Designing a minibinder against a response regulator domain

How does a small helical protein cover a surface where greasy side chains sit beside acidic ones? Nonpolar groups benefit from burial, while carboxylates need water or a polar partner. This is the problem posed by the target, a response regulatory domain-containing protein from Hyphomicrobiales.

Target sequence: MRVLILEDEPIIAIDLEDIVTSGHADVECVLAASIAGARRHIEDGVDFALLDINIGHDRNRSYGIAADLMERATPFCFVSSADGSVPTAFANVPFVSKPFRPAQILNALPPAA

Starting binder, 88 residues: KKRSKKVDKVLRKIFKKLAKRGGKKFAKKGLDEDYEDKISFMLSGLTPKERKEFAKLARRLYWARFADDDDELDEVEKEFKEFEKALA

The two are predicted to dock like this:
Amino acid sequence: MRVLILEDEPIIAIDLEDIVTSGHADVECVLAASIAGARRHIEDGVDFALLDINIGHDRNRSYGIAADLMERATPFCFVSSADGSVPTAFANVPFVSKPFRPAQILNALPPAA
Amino acid sequence: KKRSKKVDKVLRKIFKKLAKRGGKKFAKKGLDEDYEDKISFMLSGLTPKERKEFAKLARRLYWARFADDDDELDEVEKEFKEFEKALA
């Protein structure tokens, strides 16, 4: 299973990677710190994604990435400190608040195959 | 906070060392601007063992900042300094 992690803070990105790889045998994580990087990984194929909402200092939002994943029927979960309402298009998408515990991230992942 | 900023100083030193490790690989490959991703690039400078150790410290820092735990922030700073020194 290939999991995209879209997160622009290195300490959070590596924490997420460690949680995912420790909880799932045979998981490969691909890291992106930008919308462009995430889109390239999605084009290569991913099975699940963990998406921060605000990317970079310019507050580039990941909602375009989320829409791309929905169109592909690729499951995903937001992982963010954003307090704002998520657009109604994403109201049913799982959401994990920062700071998070490993169990919250593991529970958001698809069942181990 | 003042202690949280001290840890940021050490982190910047670590990232600078990792960028140097990856920079030689980066220059050799003749890069496009993004090298896929700055975080992926910096973290590729870590060995598997270093990556695991860094992740443990990252989790401690994250929760120490959330809890505003000055004693844990001081301890985590010490651990990151030792990690930075161990990076050759």

Every structure and binding effect described here is a computer prediction, with nothing measured.

The binder's third helix lies across target I11, I14, D15 and D18 and reaches the loop at P99, while its first two helices approach target P10. Each candidate adds mutations to the template, the best design so far, and replaces it only by ranking higher. Mutations always name binder residues.

1. What does D8L/E36D/R51K/W63R do? Binder D8 and E36 have no steady contacts, R51 meets target I14 and E17, and W63 lies against target P99, F100 and R101, hydrogen bonding to the F100 backbone. The candidate ranks far lower, with no reliable pose from which to read contacts. Replacing an aromatic ring with a positive charge near target R101 may be costly.

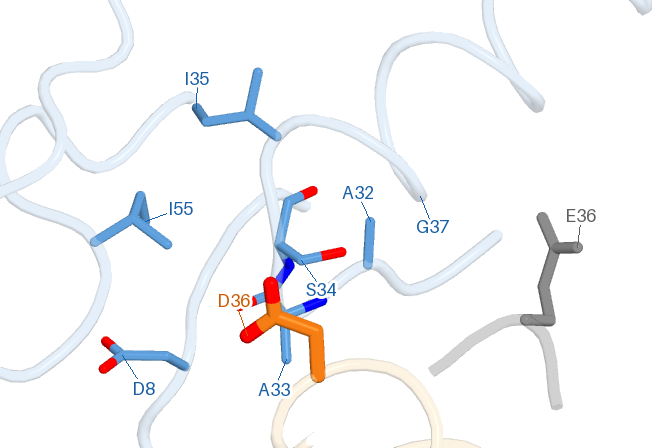
E36D laid onto the template's pose near target A33, S34 and G37, with the old side chain gray, the new one orange and target residues blue. In every panel, a dashed line is a polar contact in that particular model; a bond that most other predictions lack is treated as absent in the text.

2. How does F15N/E36Q/A58L/Y62F fare? Binder F15 touches target P10, A58 touches target I11, and Y62 spans target I12 and K98 to F100, while E36 is free. It ranks far lower and docks uncertainly. Leucine may crowd target I11, and asparagine offers P10 little nonpolar surface.

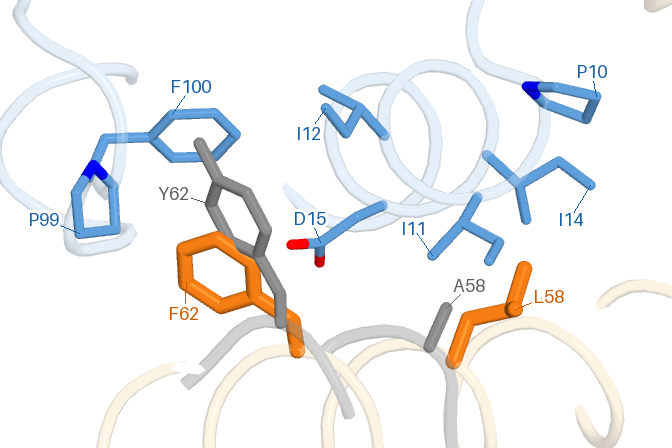
Y62F and A58L near target I11, I12 and P99.

3. Does E36P/F54W/R59V help? Besides the free E36, it changes F54, which covers target I11 and I14, and R59, which pairs with target D15 and D18. The ranking falls far lower, and the pose is unresolved. Valine cannot form either salt bridge, a likely cost.

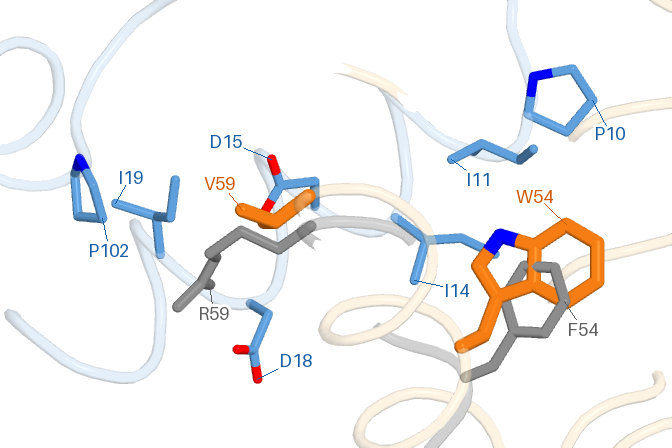
R59V and F54W near target I11, I14, D15 and D18.

4. What about E36D/S40D/A55R? Binder E36 lacks a partner, S40 grazes target L31, and A55 sits against target I14 and D18. This one also ranks far lower, without a dependable pose. Arginine could in principle pair with target D18, but may not fit where alanine does.

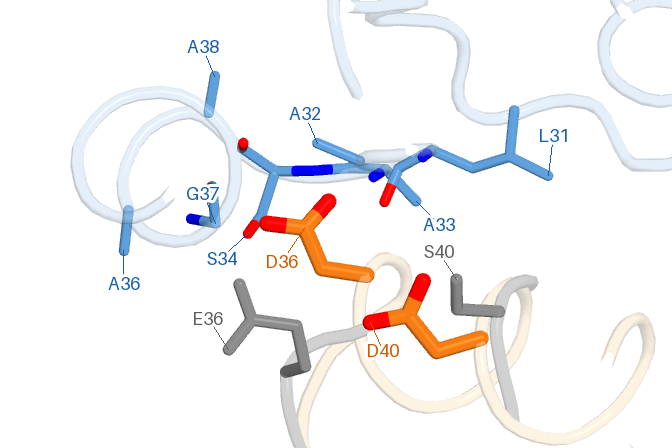
E36D and S40D laid onto the template's pose near target L31 and A33.

5. Is E36D/F54I/A55W/Y62F an improvement? Apart from E36, these residues all touch the target: F54 at I11 and I14, A55 at I14 and D18, and Y62 at I12 and the P99 loop. It places far lower, with no settled docking. Tryptophan at the close-fitting position 55 plausibly pushes the helix away.

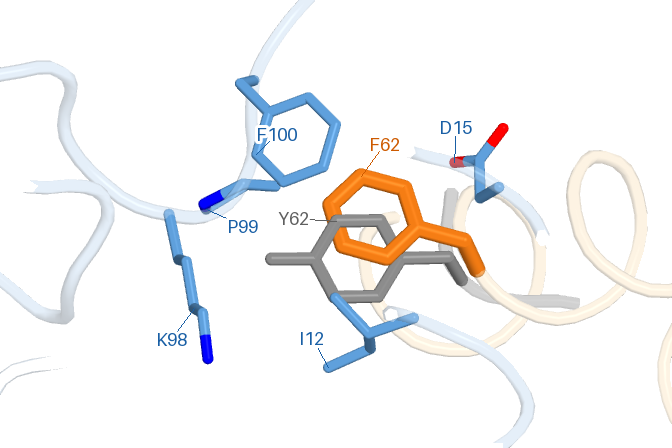
Y62F near target I12, K98, P99 and F100.

6. Where does D37S/L61F/F66L land? Binder D37 touches target A32 and hydrogen bonds to the A33 backbone, L61 meets target I11, and F66 meets target P99. Far lower is the answer, and no trustworthy pose emerges. Phenylalanine might overfill the space by target I11, though no mutation is isolated.

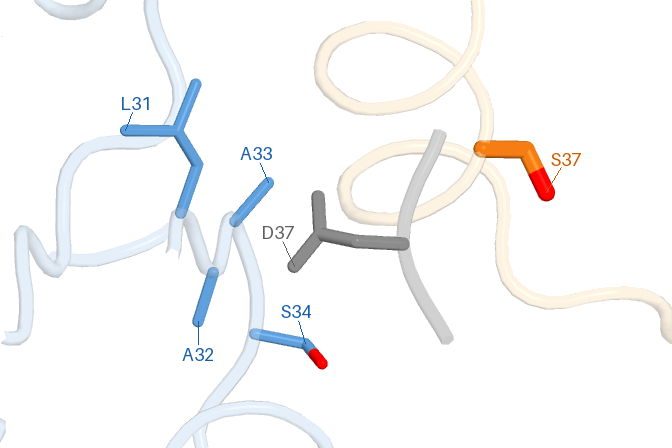
D37S laid onto the template's pose near target A32 and A33.

7. How does F15K/I39L/F66W compare? Binder F15 rests on target P10, I39 on target D8 to P10 and A33, and F66 on target P99. The candidate ranks lower, and its placement is uncertain. Lysine may be a poor substitute for a ring against proline.

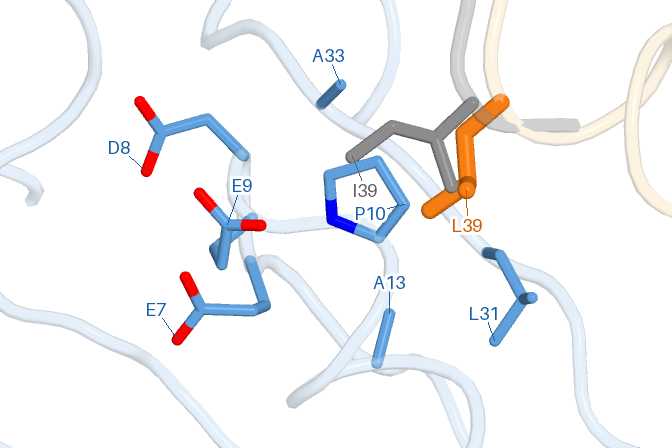
I39L near target D8, E9, P10 and A33.

8. What follows from L11V/E36Y/A58L/R59G? Binder L11 and A58 both touch target I11, R59 bridges target D15 and D18, and E36 is unengaged. It ranks far lower, lacking a clear pose. Glycine removes the charge pairing and tends to weaken helices, either of which could matter.

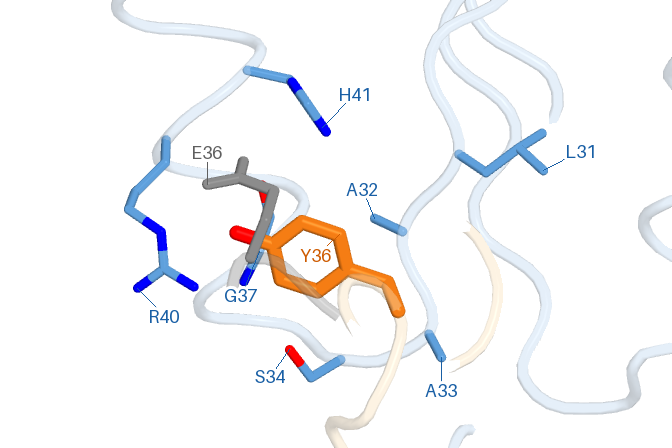
E36Y laid onto the template's pose near target S34, G37 and R40.

9. Does the site suit D37N/L43D/R59F/Y62F? On the target, the original residues reach A32 and A33, I14, the D15 and D18 pair, and I12 with the P99 loop, respectively. The result ranks far lower and cannot be placed reliably. The chemistry looks reversed, with a charge facing isoleucine and a ring facing acids.

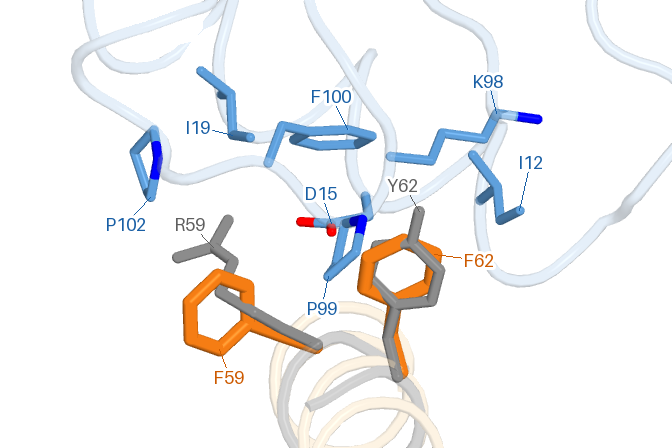
Y62F and R59F laid onto the template's pose near target I12, D15 and P99.

10. What happens with D34Y/D37G/L43V/F54P? Binder D34 has no lasting contact, D37 holds target A33, L43 touches target I14, and F54 covers target I11 and I14. The candidate comes out far lower, its pose undetermined. Proline probably disrupts the third helix as well as removing a broad contact.

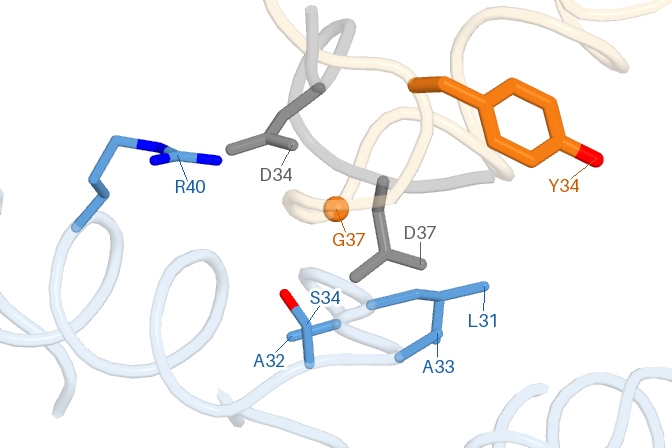
D37G and D34Y laid onto the template's pose near target A32, A33 and R40.

11. And L11M/R51S/F66Y? Binder L11 meets target I11, R51 lies on target I14 and pairs with E17, and F66 meets target P99. It ranks far lower, again without convincing docking. Serine is short and uncharged, so it probably loses both roles of R51.

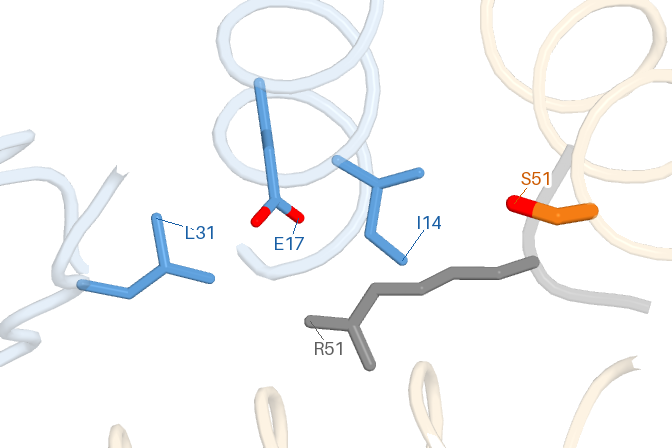
R51S near target I14, E17 and L31.

12. What is the effect of F15N/D37T/F66I? The residues replaced touch target P10, target A32 and A33, and target P99, in that order. The ranking is far lower and the pose doubtful. Less cover for target P10 may contribute, but there are no new contacts to check.

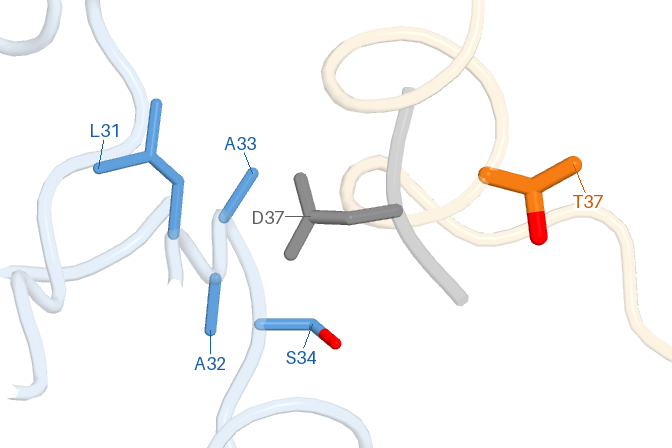
D37T near target A32, A33 and S34.

13. How does F15N/L46W/A55H perform? Binder F15 covers target P10, L46 brushes target I14, and A55 nestles against target I14 and D18. It ends up far lower, with no firm placement. Two larger rings near target I14 may crowd it.

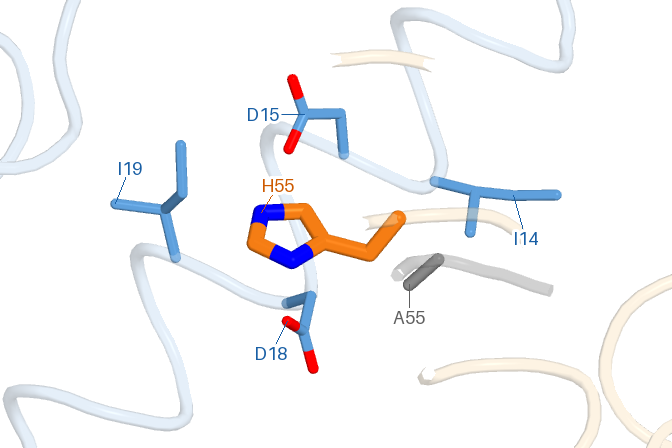
A55H near target I14, D15 and D18.

14. What comes of K1S/K38W/I39M/L43F? Binder K1 and K38 make no steady contacts, I39 touches target D8 to P10 and A33, and L43 touches target I14. The candidate ranks higher and becomes the template. Binder M39 trades target E9 for A13, F43 adds target P10 and L31, W38 grazes target P10, and S1 stays free. Fuller nonpolar coverage probably helps, though the credit cannot be divided.

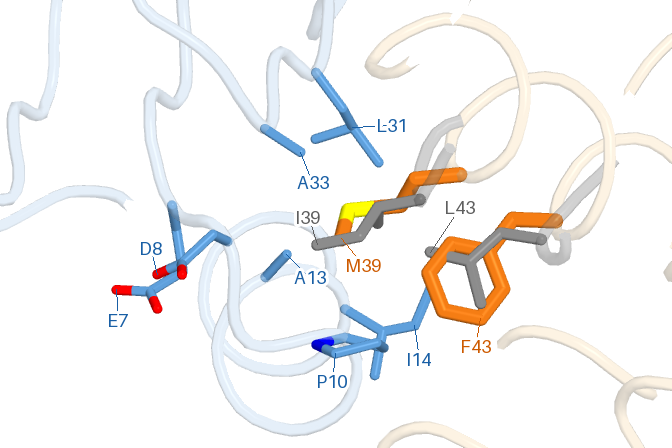
I39M and L43F near target P10, A13, I14 and L31.

15. Where does L11G/F15Q/E36P/F66E stand? In this template, L11 touches target I11, F15 skims target P10, and F66 touches target P99. Binder E36 now meets target G37, hydrogen bonds to S34 and pairs with R40. The candidate ranks far lower, with no dependable pose. Losing both nonpolar cover and a salt bridge is a likely cause.

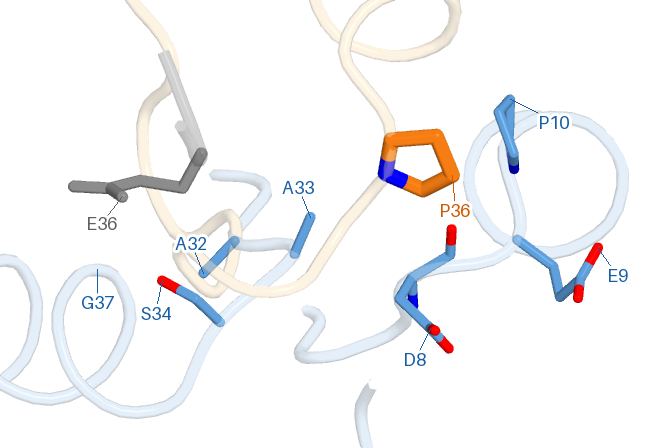
E36P laid onto the template's pose near target A33, S34 and G37.

16. Does L11M/M39Q/R51M/F54E pay off? Binder L11 and F54 share target I11, R51 and F54 share target I14, R51 pairs with target E17, and M39 covers target D8, P10, A13 and A33. It ranks far lower and docks unreliably. Glutamate against two isoleucines, on an already acidic face, is probably unfavorable.

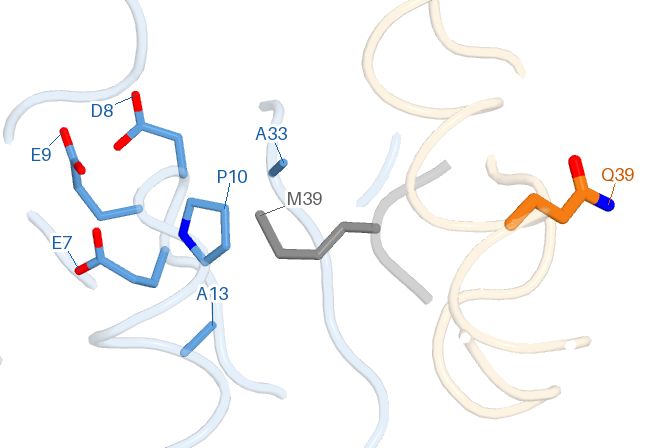
M39Q laid onto the template's pose near target D8, P10, A13 and A33.

17. What does S40A/Y62I/F66S bring? Binder S40 hydrogen bonds to the target L31 backbone, Y62 touches target I12 and P99, and F66 touches target P99. Ranking far higher, this candidate becomes the template. Binder A40 only grazes target L31, I62 meets target I11, I12 and D15, S66 keeps target P99, and W63 gains packing on target F100. Trimming both rings may let the helix seat better, although no mutation is tested alone.

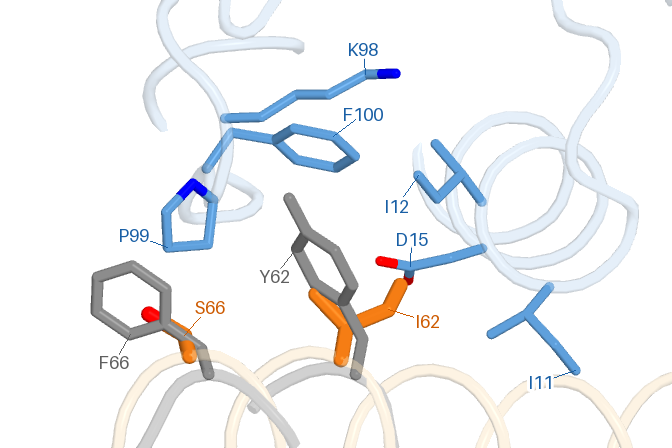
Y62I and F66S near target I11, I12, D15 and P99.

18. How does M39L/F43Y/R59Y turn out? Binder M39 covers target D8, P10, A13 and A33, F43 covers target P10, I14 and L31, and R59 pairs with target D15 and D18. It ranks far lower, with its pose unresolved. Lost salt bridges or a hydroxyl in a nonpolar patch could explain this.

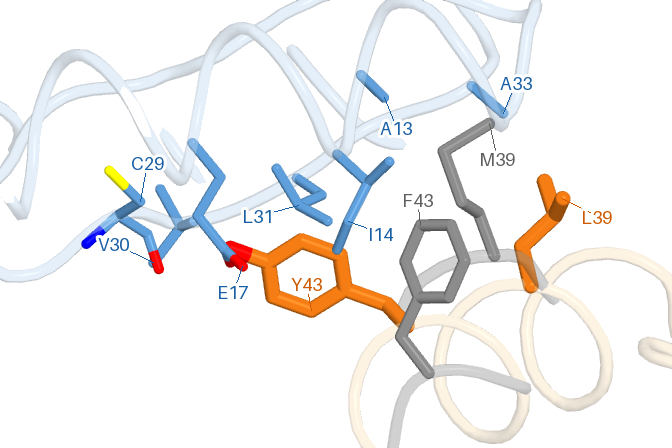
M39L and F43Y laid onto the template's pose near target A13, I14 and L31.

The best design is candidate 17, which carries K1S/K38W/I39M/S40A/L43F/Y62I/F66S and ranks far higher than the start, with a confidently predicted interface.

Final sequence: SKRSKKVDKVLRKIFKKLAKRGGKKFAKKGLDEDYEDWMAFMFSGLTPKERKEFAKLARRLIWARSADDDDELDEVEKEFKEFEKALA

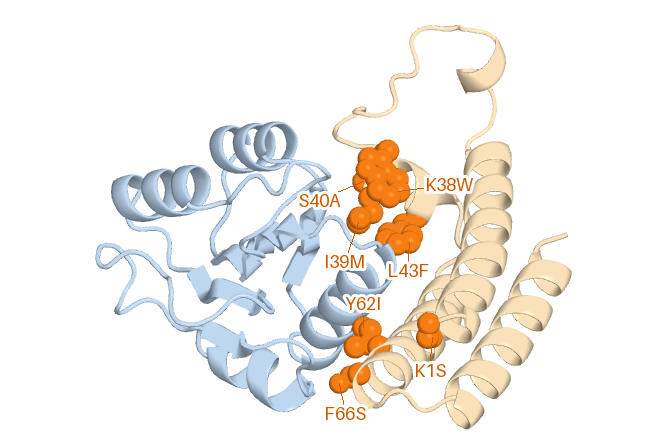
The final complex, with the target pale blue, the binder pale orange and side chains that differ from the start as orange spheres.

What does this target want? The predictions favor nonpolar cover for target P10, I11, I12 and I14, supplied by binder L11, F15, W38, M39, M42, F43, F54, L61 and I62. They favor small residues at binder 55 and 58, where the helix passes close, and W63 with a small S66 against the target's P99 loop. Complementary charges surround this core: binder R51 pairs with target E17, K52 with target D18, R59 with target D15 and D18, and E36 and D37 with target R40.

Since mutations always come in groups, the cautions are inferences. The predictions favor avoiding bulk at binder 55 and 58, acids facing the target's isoleucines, proline within the third helix, and loss of the arginines at binder 51 and 59.